Interface edits in an antibody Fv designed against the response regulator SirA

Target, SirA from Eubacteriales: MYNSVIVINSETLGRGDDGVGSSLLGVFLRKILASPVRPDAIIFYNSGVKLLTNGSLFLDILNALEQYGVELIACGTCVYKVCGQHSLLVGRISNMDEIGQILLYARKTLTL

Starting Fv: VH: QITLKESGPTLVKPTQTLTLTCTFSGFSLSTRSVAVSWIRQPPGKALEWLASIRRFDFKRYNPSLKSRLTVTKDTSKNQVVLTMTNMDPVDTATYYCARTYKTAYDYWGQGTLVTVSS VL: DIQMTQSPSSLSTSVGDRVTITCRASQDVLKVFAWYQQKPGKAPKLLIYDATKLQSGVASRFSGSGSGTDFTFTISSLQPEDVATYFCQQSLPLSSTFGQGTKLEIK

A model of the two together, with the target as the first chain:
């Protein structure tokens, strides 16, 4: 079903300097796009869901990843509570039943 | 074999609504990386992307035309329907539907010329 | 909105010549970029995707290069059947845009 899954739970790669963390996340997403091997899905929850909404620095790269077949899946509760909205500019909203199933049965999960 | 074909009226009066149907075969909109897109080309002018639709009913519209466009799909019939409201003579163009694979349009219909005139 | 500036707008050259067409995007589009051929009265045909990759069934004399904002399309040795209009396309943002086209003719 899902072989490789990435989890993004904040707007940055790693905790600490937000500027460095945001820059590193951008570099990482570009490496995924350039790779012949890409994850089946990227799951977003907590403040990571902001990356899929208006004002995100990464909408273009995430849109490209989605067009290349990477599913972008956001926690619906997070989108509502963190972003105050029920829709996304890229990706799709799901619930913890689906997200939990993906995380439990994926062959490989990488949390950033 | 992947094919797409546009159907609908070829003559529309100003202010009327245009409805075009794309009927396709050889692929499914339930597949990752696949979409159906509408692109138009006024005579002698550049191609202009209008709208795309893909799995999970995800839709994208050209921002300059978004208020006039609606795209829908019927997966049981392998059809995608474009609706464009308030047609004007400047909207005279050949309208194409195309398969989007990843980010490129790898298969195109033959196109249908739609003339908007009083 | 990303604008695509394609040049030249038209080109007339001889069979066997090397042809070069360029496109500039107003913003960085990475390699999310394609080239199309369109013959009169026909739908466009995809030649190059991901800036540099040749579509299946397309002759090896066609090639693409570049990334970011500056992209180049090349025909290594022009053939009579290559008379067409050529378009570039980007798809990185939430909307796709095309260049104005280059009409290619044989002298």
């Amino acid at each position: 079903m899902y072989n490789s899954v990435i989890v993004i739970n904040s707007e940055t790669l790693g905790r600490g300097d937000d500027g460095v963390g945001s820059s590193l996340l951008g570099v990482f997403l570009r490496k995924i796009l350039a790779s012949p091997v890409r994850p089946d899905a990227i799951i977003f929850y907590n403040s990571g869901v902001k990356l899929l909404t208006n004002g995100s620095l990464f909408l273009d790269i995430l849109n490209a990843l989605e067009q290349y077949g990477v599913e972008l899946i956001a926690c619906g509760t997070c989108v509502y509570k963190v972003c105050g909205q029920h829709s996304l500019l890229v990706g799709r909203i799901s619930n913890m039943d689906e997200i939990g199933q993906i995380l439990l049965y994926a062959r490989k999960t990488l949390t950033l | 074999q992947i094919t797409l074909k546009e159907s609908g009226p070829t003559l529309v009066k100003p202010t009327q609504t245009l409805t075009l149907t794309c009927t396709f075969s050889g692929f499914s909109l339930s597949t990752r990386s696949v979409a159906v897109s509408w692109i138009r080309q006024p005579p002698g002018k550049a191609l202009e992307w209008l709208a795309s639709i893909r799995r999970f009913d995800f839709k994208r519209y050209n921002p300059s035309l978004k208020s006039r466009l609606t795209v829908t799909k019927d997966t049981s019939k392998n059809q995608v329907v474009l609706t464009m409201t308030n047609m004007d003579p400047v909207d005279t163009a050949t309208y194409y539907c195309a398969r989007t694979y990843k980010t490129a349009y790898d298969y195109w219909g033959q196109g249908t010329l739609v003339t908007v005139s009083s | 909105d990303i604008q695509m500036t394609q040049s030249p707008s038209s080109l007339s050259t001889s069979v066997g010549d090397r042809v070069t067409i360029t496109c500039r995007a107003s913003q960085d589009v990475l390699k999310v970029f394609a080239w199309y051929q369109q013959k009169p009265g026909k739908a466009p045909k995809l030649l190059i995707y991901d800036a540099t990759k040749l579509q299946s069934g397309v002759a090896s004399r066609f090639s693409g290069s570049g990334s970011g904002t500056d992209f180049t399309f090349t025909i290594s040795s022009l053939q009579p059947e290559d008379v067409a209009t050529y378009f570039c396309q980007q798809s990185l943002p939430l909307s796709s845009t095309f260049g104005q086209g280059t009409k290619l003719e044989i002298k």

Numbering is sequential along each chain. Binder residues are marked heavy or light, and all others belong to the target. The site centres on the helical stretch from Leu59 to Tyr68, together with Arg30, Asp40, Gly69, Glu71 and the segment from Leu89 to Arg92. All structures and outcomes are computed rather than measured, and real binding may differ. Each step is compared with the baseline, the best design up to that point.

Step 1. Heavy Arg32 to Asn is paired with heavy Lys102 to Val. The arginine forms a salt bridge and a backbone hydrogen bond with Asp40, while the lysine rests on Tyr68, near Arg38. The variant's affinity is estimated to be far lower than that of the baseline. It cannot be placed reliably on the target. Both edits remove a long, positive side chain, and either could be responsible.

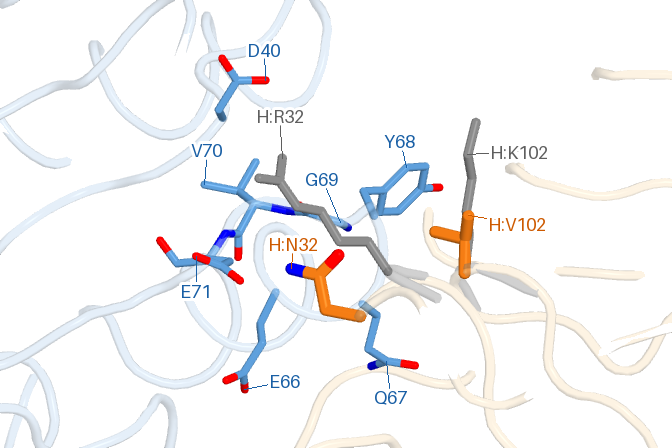
Heavy Arg32 to Asn and heavy Lys102 to Val overlaid on the earlier pose near Asp40, Tyr68 and Glu71, with old side chains gray, new ones orange and target residues blue. Throughout, dashed lines are the polar contacts of just the one model drawn; the description keeps to bonds found in a majority of the models.

Step 2. Heavy Ser33 to Ala removes a hydroxyl from a residue that hydrogen-bonds to the backbone of Tyr68 and Gly69. Once it is introduced, the Fv is predicted to bind more tightly, and this becomes the baseline. The alanine lies against Tyr68 and heavy Phe56 reaches Glu71, although heavy Arg32 loses its Asp40 salt bridge. A small nonpolar group may suit this spot better than a hydroxyl that must shed water.

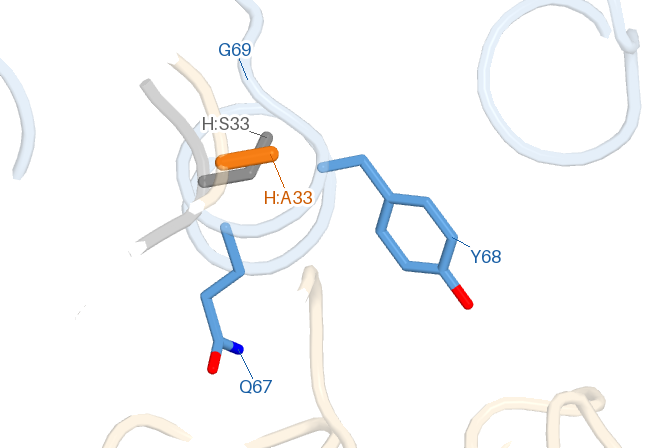
Heavy Ser33 to Ala beside Gln67, Tyr68 and Gly69.

Step 3. Light Leu92 to Asp replaces a residue that leans on Asp60 and hydrogen-bonds through its backbone to Asn63. Relative to the baseline, modelled binding deteriorates sharply. No dependable pose emerges, plausibly because the new carboxylate repels Asp60 and the leucine's packing is lost.

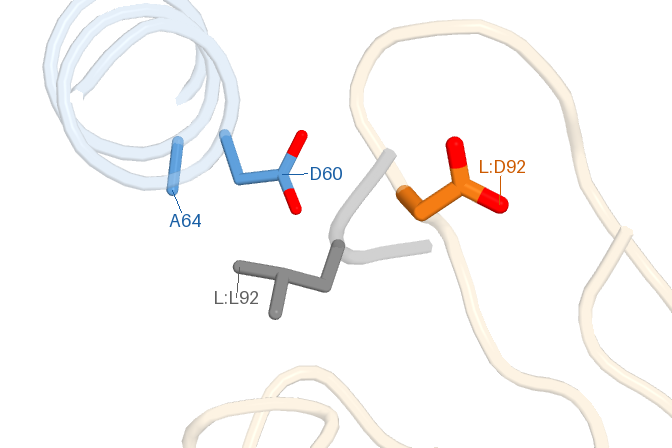
Light Leu92 to Asp beside Asp60 and Ala64.

Step 4. Light Leu30 to Phe enlarges a side chain that touches Arg30. The prediction is a probable wash, and the baseline stands. The ring keeps Arg30 and adds Leu33 and Ile61, so extra hydrophobic contact here seems to be worth little.

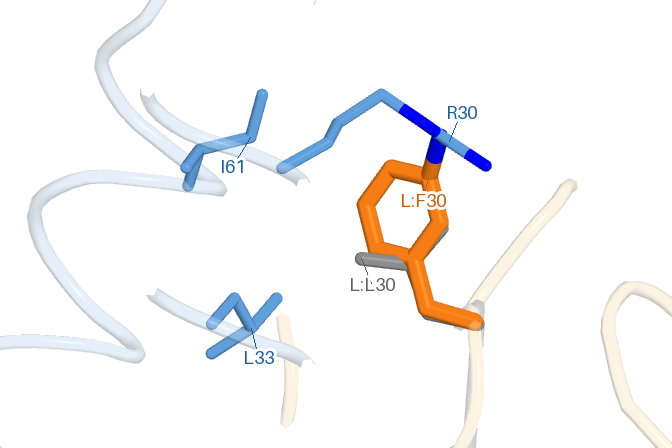
Light Leu30 to Phe with Arg30, Leu33 and Ile61.

Step 5. Light Asp50 to Ile accompanies light Leu92 to Gln. The aspartate lies against Tyr68 and hydrogen-bonds to it, and the leucine contacts Asp60 and Asn63. Affinity is estimated to fall far below that of the baseline, and the bound arrangement is uncertain. An isoleucine side chain cannot hydrogen-bond to Tyr68, and glutamine may pack less well than leucine, but these effects are not separated.

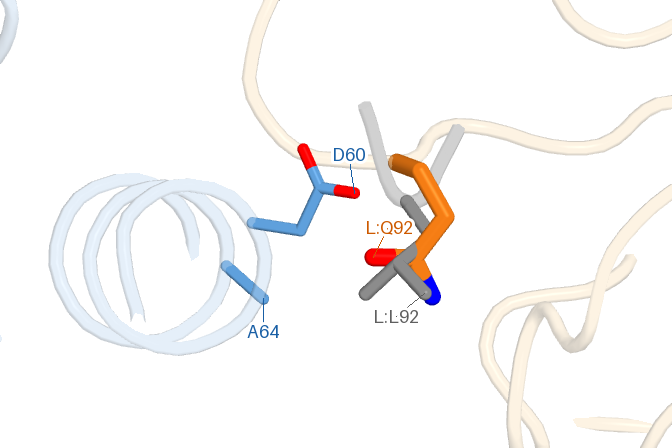
Light Leu92 to Gln overlaid on the earlier pose near Asp60 and Ala64.

Step 6. Heavy Arg32 to Lys is combined with heavy Phe56 to Ile. In the baseline, the arginine bonds to the backbone of Asp40 and Gly69 and pairs with Glu71, while the phenylalanine sits against Glu71 and Arg92. With both edits, the Fv is expected to become a much weaker binder. Its contacts cannot be assigned. Charge is preserved, so the loss may reflect the missing guanidinium hydrogen bonds, the missing ring, or both.

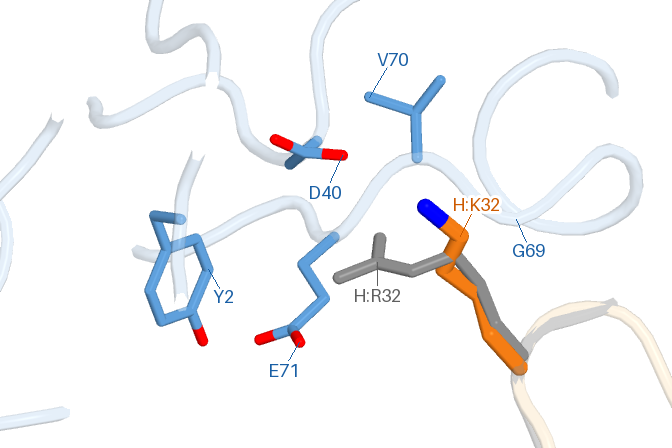
Heavy Arg32 to Lys overlaid on the earlier pose near Asp40, Gly69 and Glu71.

Step 7. Heavy Phe56 to Gln alters the contact with Glu71 and Arg92, and heavy Lys102 to Leu alters that with Tyr68. Against the baseline, computed binding deteriorates greatly, leaving no trustworthy pose. The ring and the lysine may both matter, though neither is tested alone here.

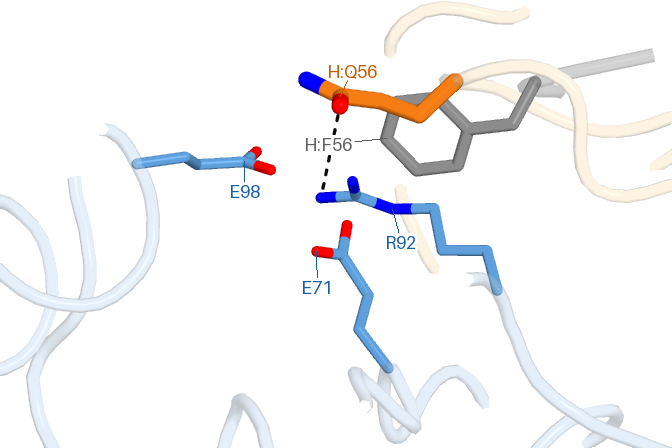
Heavy Phe56 to Gln with Glu71, Arg92 and Glu98.

Step 8. Heavy Arg54 to Ser shortens a residue resting on Gln67, and light Asp28 to Met replaces a salt-bridge partner of Arg30. The prediction is a probable impairment. The Fv adopts a different pose, in which the serine only grazes Asn63 and the methionine Pro36. One or both original contacts may help to set its orientation.

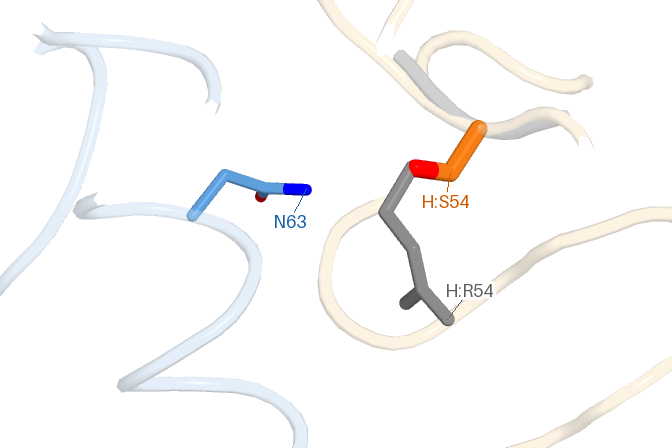
Heavy Arg54 to Ser near Asn63, with the old binder overlaid on the new pose.

Step 9. Heavy Lys102 to Ile changes only the residue that lies on Tyr68, close to the like charge of Arg38. The variant's affinity is estimated to be far lower than the baseline's, and its placement is unresolved. Relieving that repulsion apparently does not make up for losing the lysine. Together with steps 1 and 7, this suggests that a long, flexible chain with a polar tip fits better than a branched hydrophobic one.

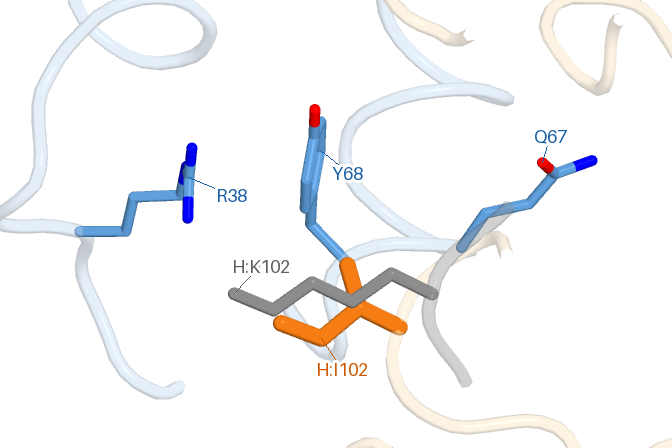
Heavy Lys102 to Ile with Arg38, Gln67 and Tyr68.

Step 10. Light Leu30 to Asn makes the residue against Arg30 polar. Once it is introduced, the Fv is predicted to bind neither more tightly nor more weakly, so the edit is not kept. The asparagine touches Leu33 and heavy Phe58 gains Gly91, while light Leu92 loses its contacts with Asp60 and Asn63. As in step 4, the position appears tolerant.

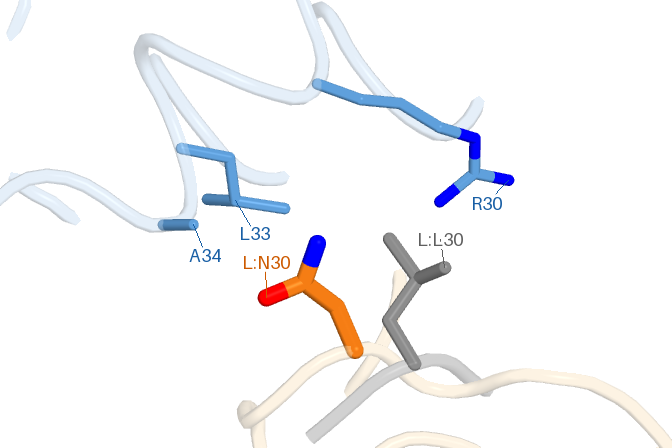
Light Leu30 to Asn with Arg30, Leu33 and Ala34.

Step 11. Heavy Arg32 to Tyr comes with light Leu94 to Phe. The arginine engages Asp40, Gly69 and Glu71, and the leucine touches Asn63. Relative to the baseline, predicted binding deteriorates severely, with no well-defined complex. Loss of the arginine's polar network would fit steps 1 and 6, although crowding by the phenylalanine is also possible.

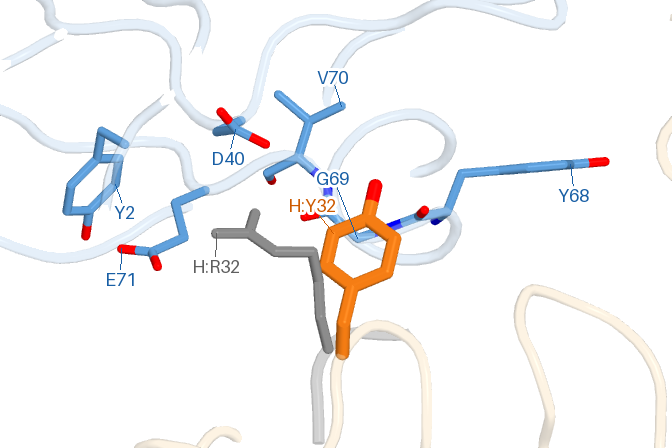
Heavy Arg32 to Tyr overlaid on the earlier pose near Asp40, Gly69 and Glu71.

Step 12. Heavy Phe56 to Tyr is paired with heavy Phe58 to Gln. Both original rings touch Arg92, the first also meeting Glu71 and the second Glu66. The prediction is a probable improvement, and both edits enter the baseline. The tyrosine stays on Arg92 and the glutamine hydrogen-bonds to Glu66. Heavy Arg32 regains its Asp40 salt bridge, while heavy Arg55 loses its own with Glu71. Giving Glu66 a polar partner while keeping a ring on Arg92 may explain the gain, but neither edit can be credited alone.

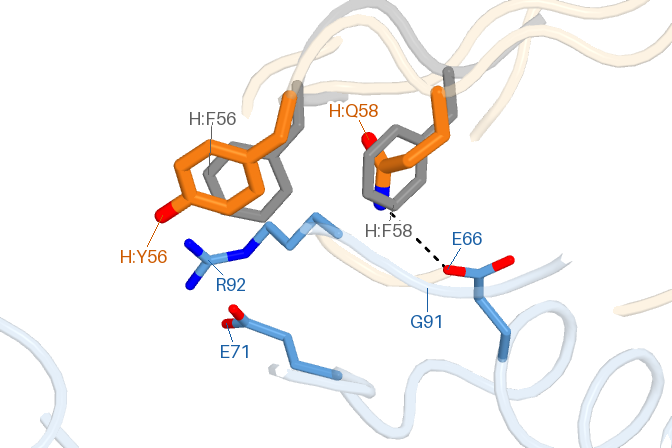
Heavy Phe56 to Tyr and heavy Phe58 to Gln with Glu66, Glu71 and Arg92.

Step 13. Heavy Arg54 to Gly removes the side chain on Gln67, and light Pro93 to Arg replaces a residue whose backbone bonds to Asn63. Affinity is estimated to be close to that of the baseline, which is retained. The glycine makes no lasting contact, whereas the new arginine keeps the Asn63 bond and forms a salt bridge with Asp60. A gain and a loss may cancel, or both may be small.

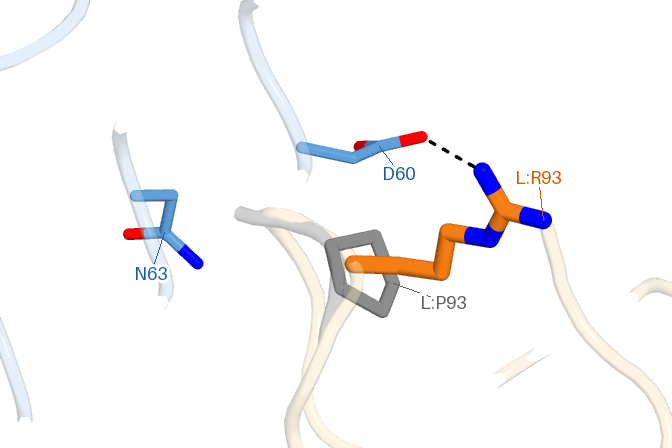
Light Pro93 to Arg with Asp60 and Asn63.

Step 14. Heavy Ala33 to Ser is combined with light Asp28 to Tyr. By now the alanine only brushes Gln67, Tyr68 and Gly69, and the aspartate hardly reaches Arg30. With these edits, the Fv is expected to become a weaker binder. The serine does not recover its earlier hydrogen bonds, the tyrosine finds no stable partner, and light Leu92 and Leu94 lose Asn63. This agrees with step 2, although the tyrosine may share the cost.

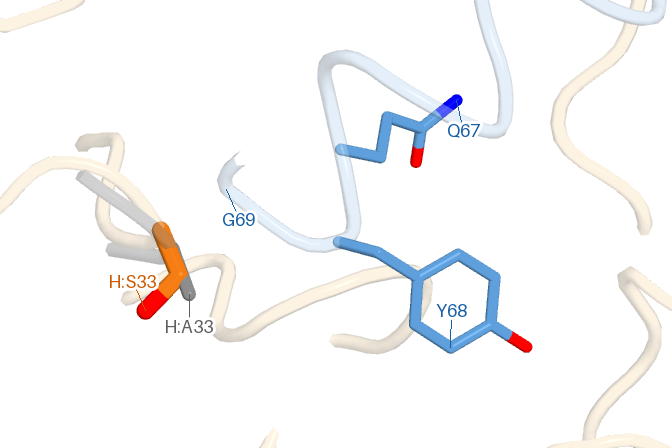
Heavy Ala33 to Ser beside Gln67, Tyr68 and Gly69.

Step 15. Heavy Thr103 to Ala trims a residue lying against Gln67 and Tyr68. Modelled binding persists essentially unchanged, and the baseline keeps threonine. The alanine retains only Gln67, while heavy Arg54 moves from Gln67 to bond with the backbone of Glu66. The threonine's contact with Tyr68 seems dispensable.

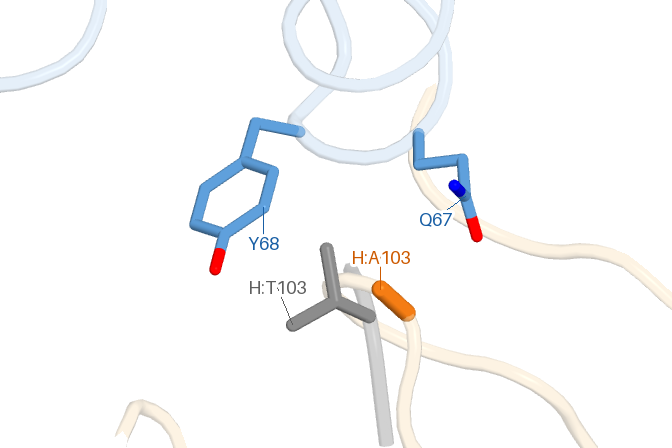
Heavy Thr103 to Ala beside Gln67 and Tyr68.

Step 16. Light Pro93 to Gly removes the ring from a residue that bonds to Asn63 through its backbone. The prediction is a probable improvement, and the edit is carried forward. The glycine keeps that bond, and heavy Arg60 gains one to the backbone of Leu89, though heavy Arg32 loses its Asp40 salt bridge. The local contacts do not explain the gain, but a more flexible loop may let the interface settle.

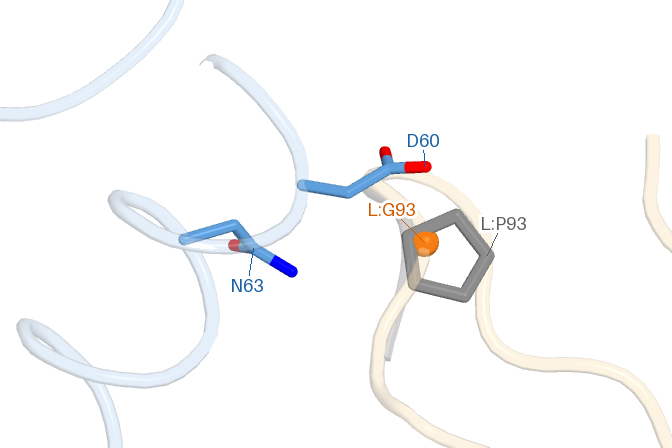
Light Pro93 to Gly with Asp60 and Asn63.

The best design carries heavy Ser33 to Ala, heavy Phe56 to Tyr, heavy Phe58 to Gln and light Pro93 to Gly. It is predicted to bind far better than the starting Fv, and its interface is modelled with confidence.

Final Fv: VH: QITLKESGPTLVKPTQTLTLTCTFSGFSLSTRAVAVSWIRQPPGKALEWLASIRRYDQKRYNPSLKSRLTVTKDTSKNQVVLTMTNMDPVDTATYYCARTYKTAYDYWGQGTLVTVSS VL: DIQMTQSPSSLSTSVGDRVTITCRASQDVLKVFAWYQQKPGKAPKLLIYDATKLQSGVASRFSGSGSGTDFTFTISSLQPEDVATYFCQQSLGLSSTFGQGTKLEIK

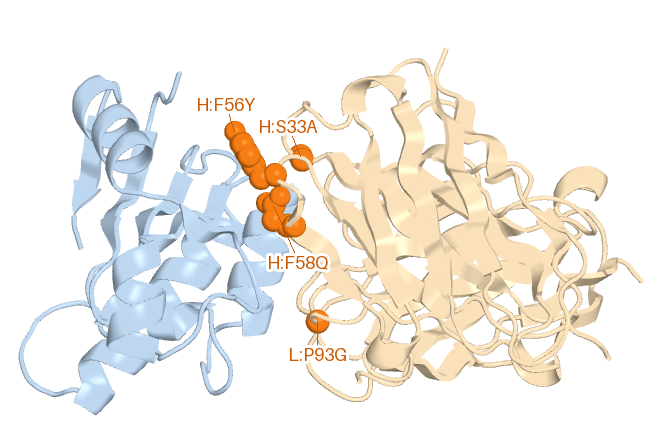
The final complex, with the target pale blue, the binder pale orange and side chains that differ from the start as orange spheres.

On the heavy chain, the predictions favor lysine at 102 against Tyr68 and a small nonpolar residue at 33. On the evidence of paired edits only, they also favor arginine at heavy 32 for Asp40, Gly69 and Glu71, an aromatic ring at heavy 56 against Arg92, and a hydrogen-bonding side chain at heavy 58 for Glu66. Heavy Arg60, never edited, links Asn63, Glu66 and Leu89.

On the light chain, they favor leucine at 92 beside Asp60 and glycine at 93, both bonding to Asn63 through the backbone. Light Asp50 supplies a hydrogen bond to Tyr68, though its contribution is not isolated. Light 30 and heavy 103 tolerate the substitutions tried without predicted benefit. The predictions argue against an acid at light 92, branched hydrophobic residues at heavy 102 and, less directly, giving up heavy Arg32 or the ring at heavy 56.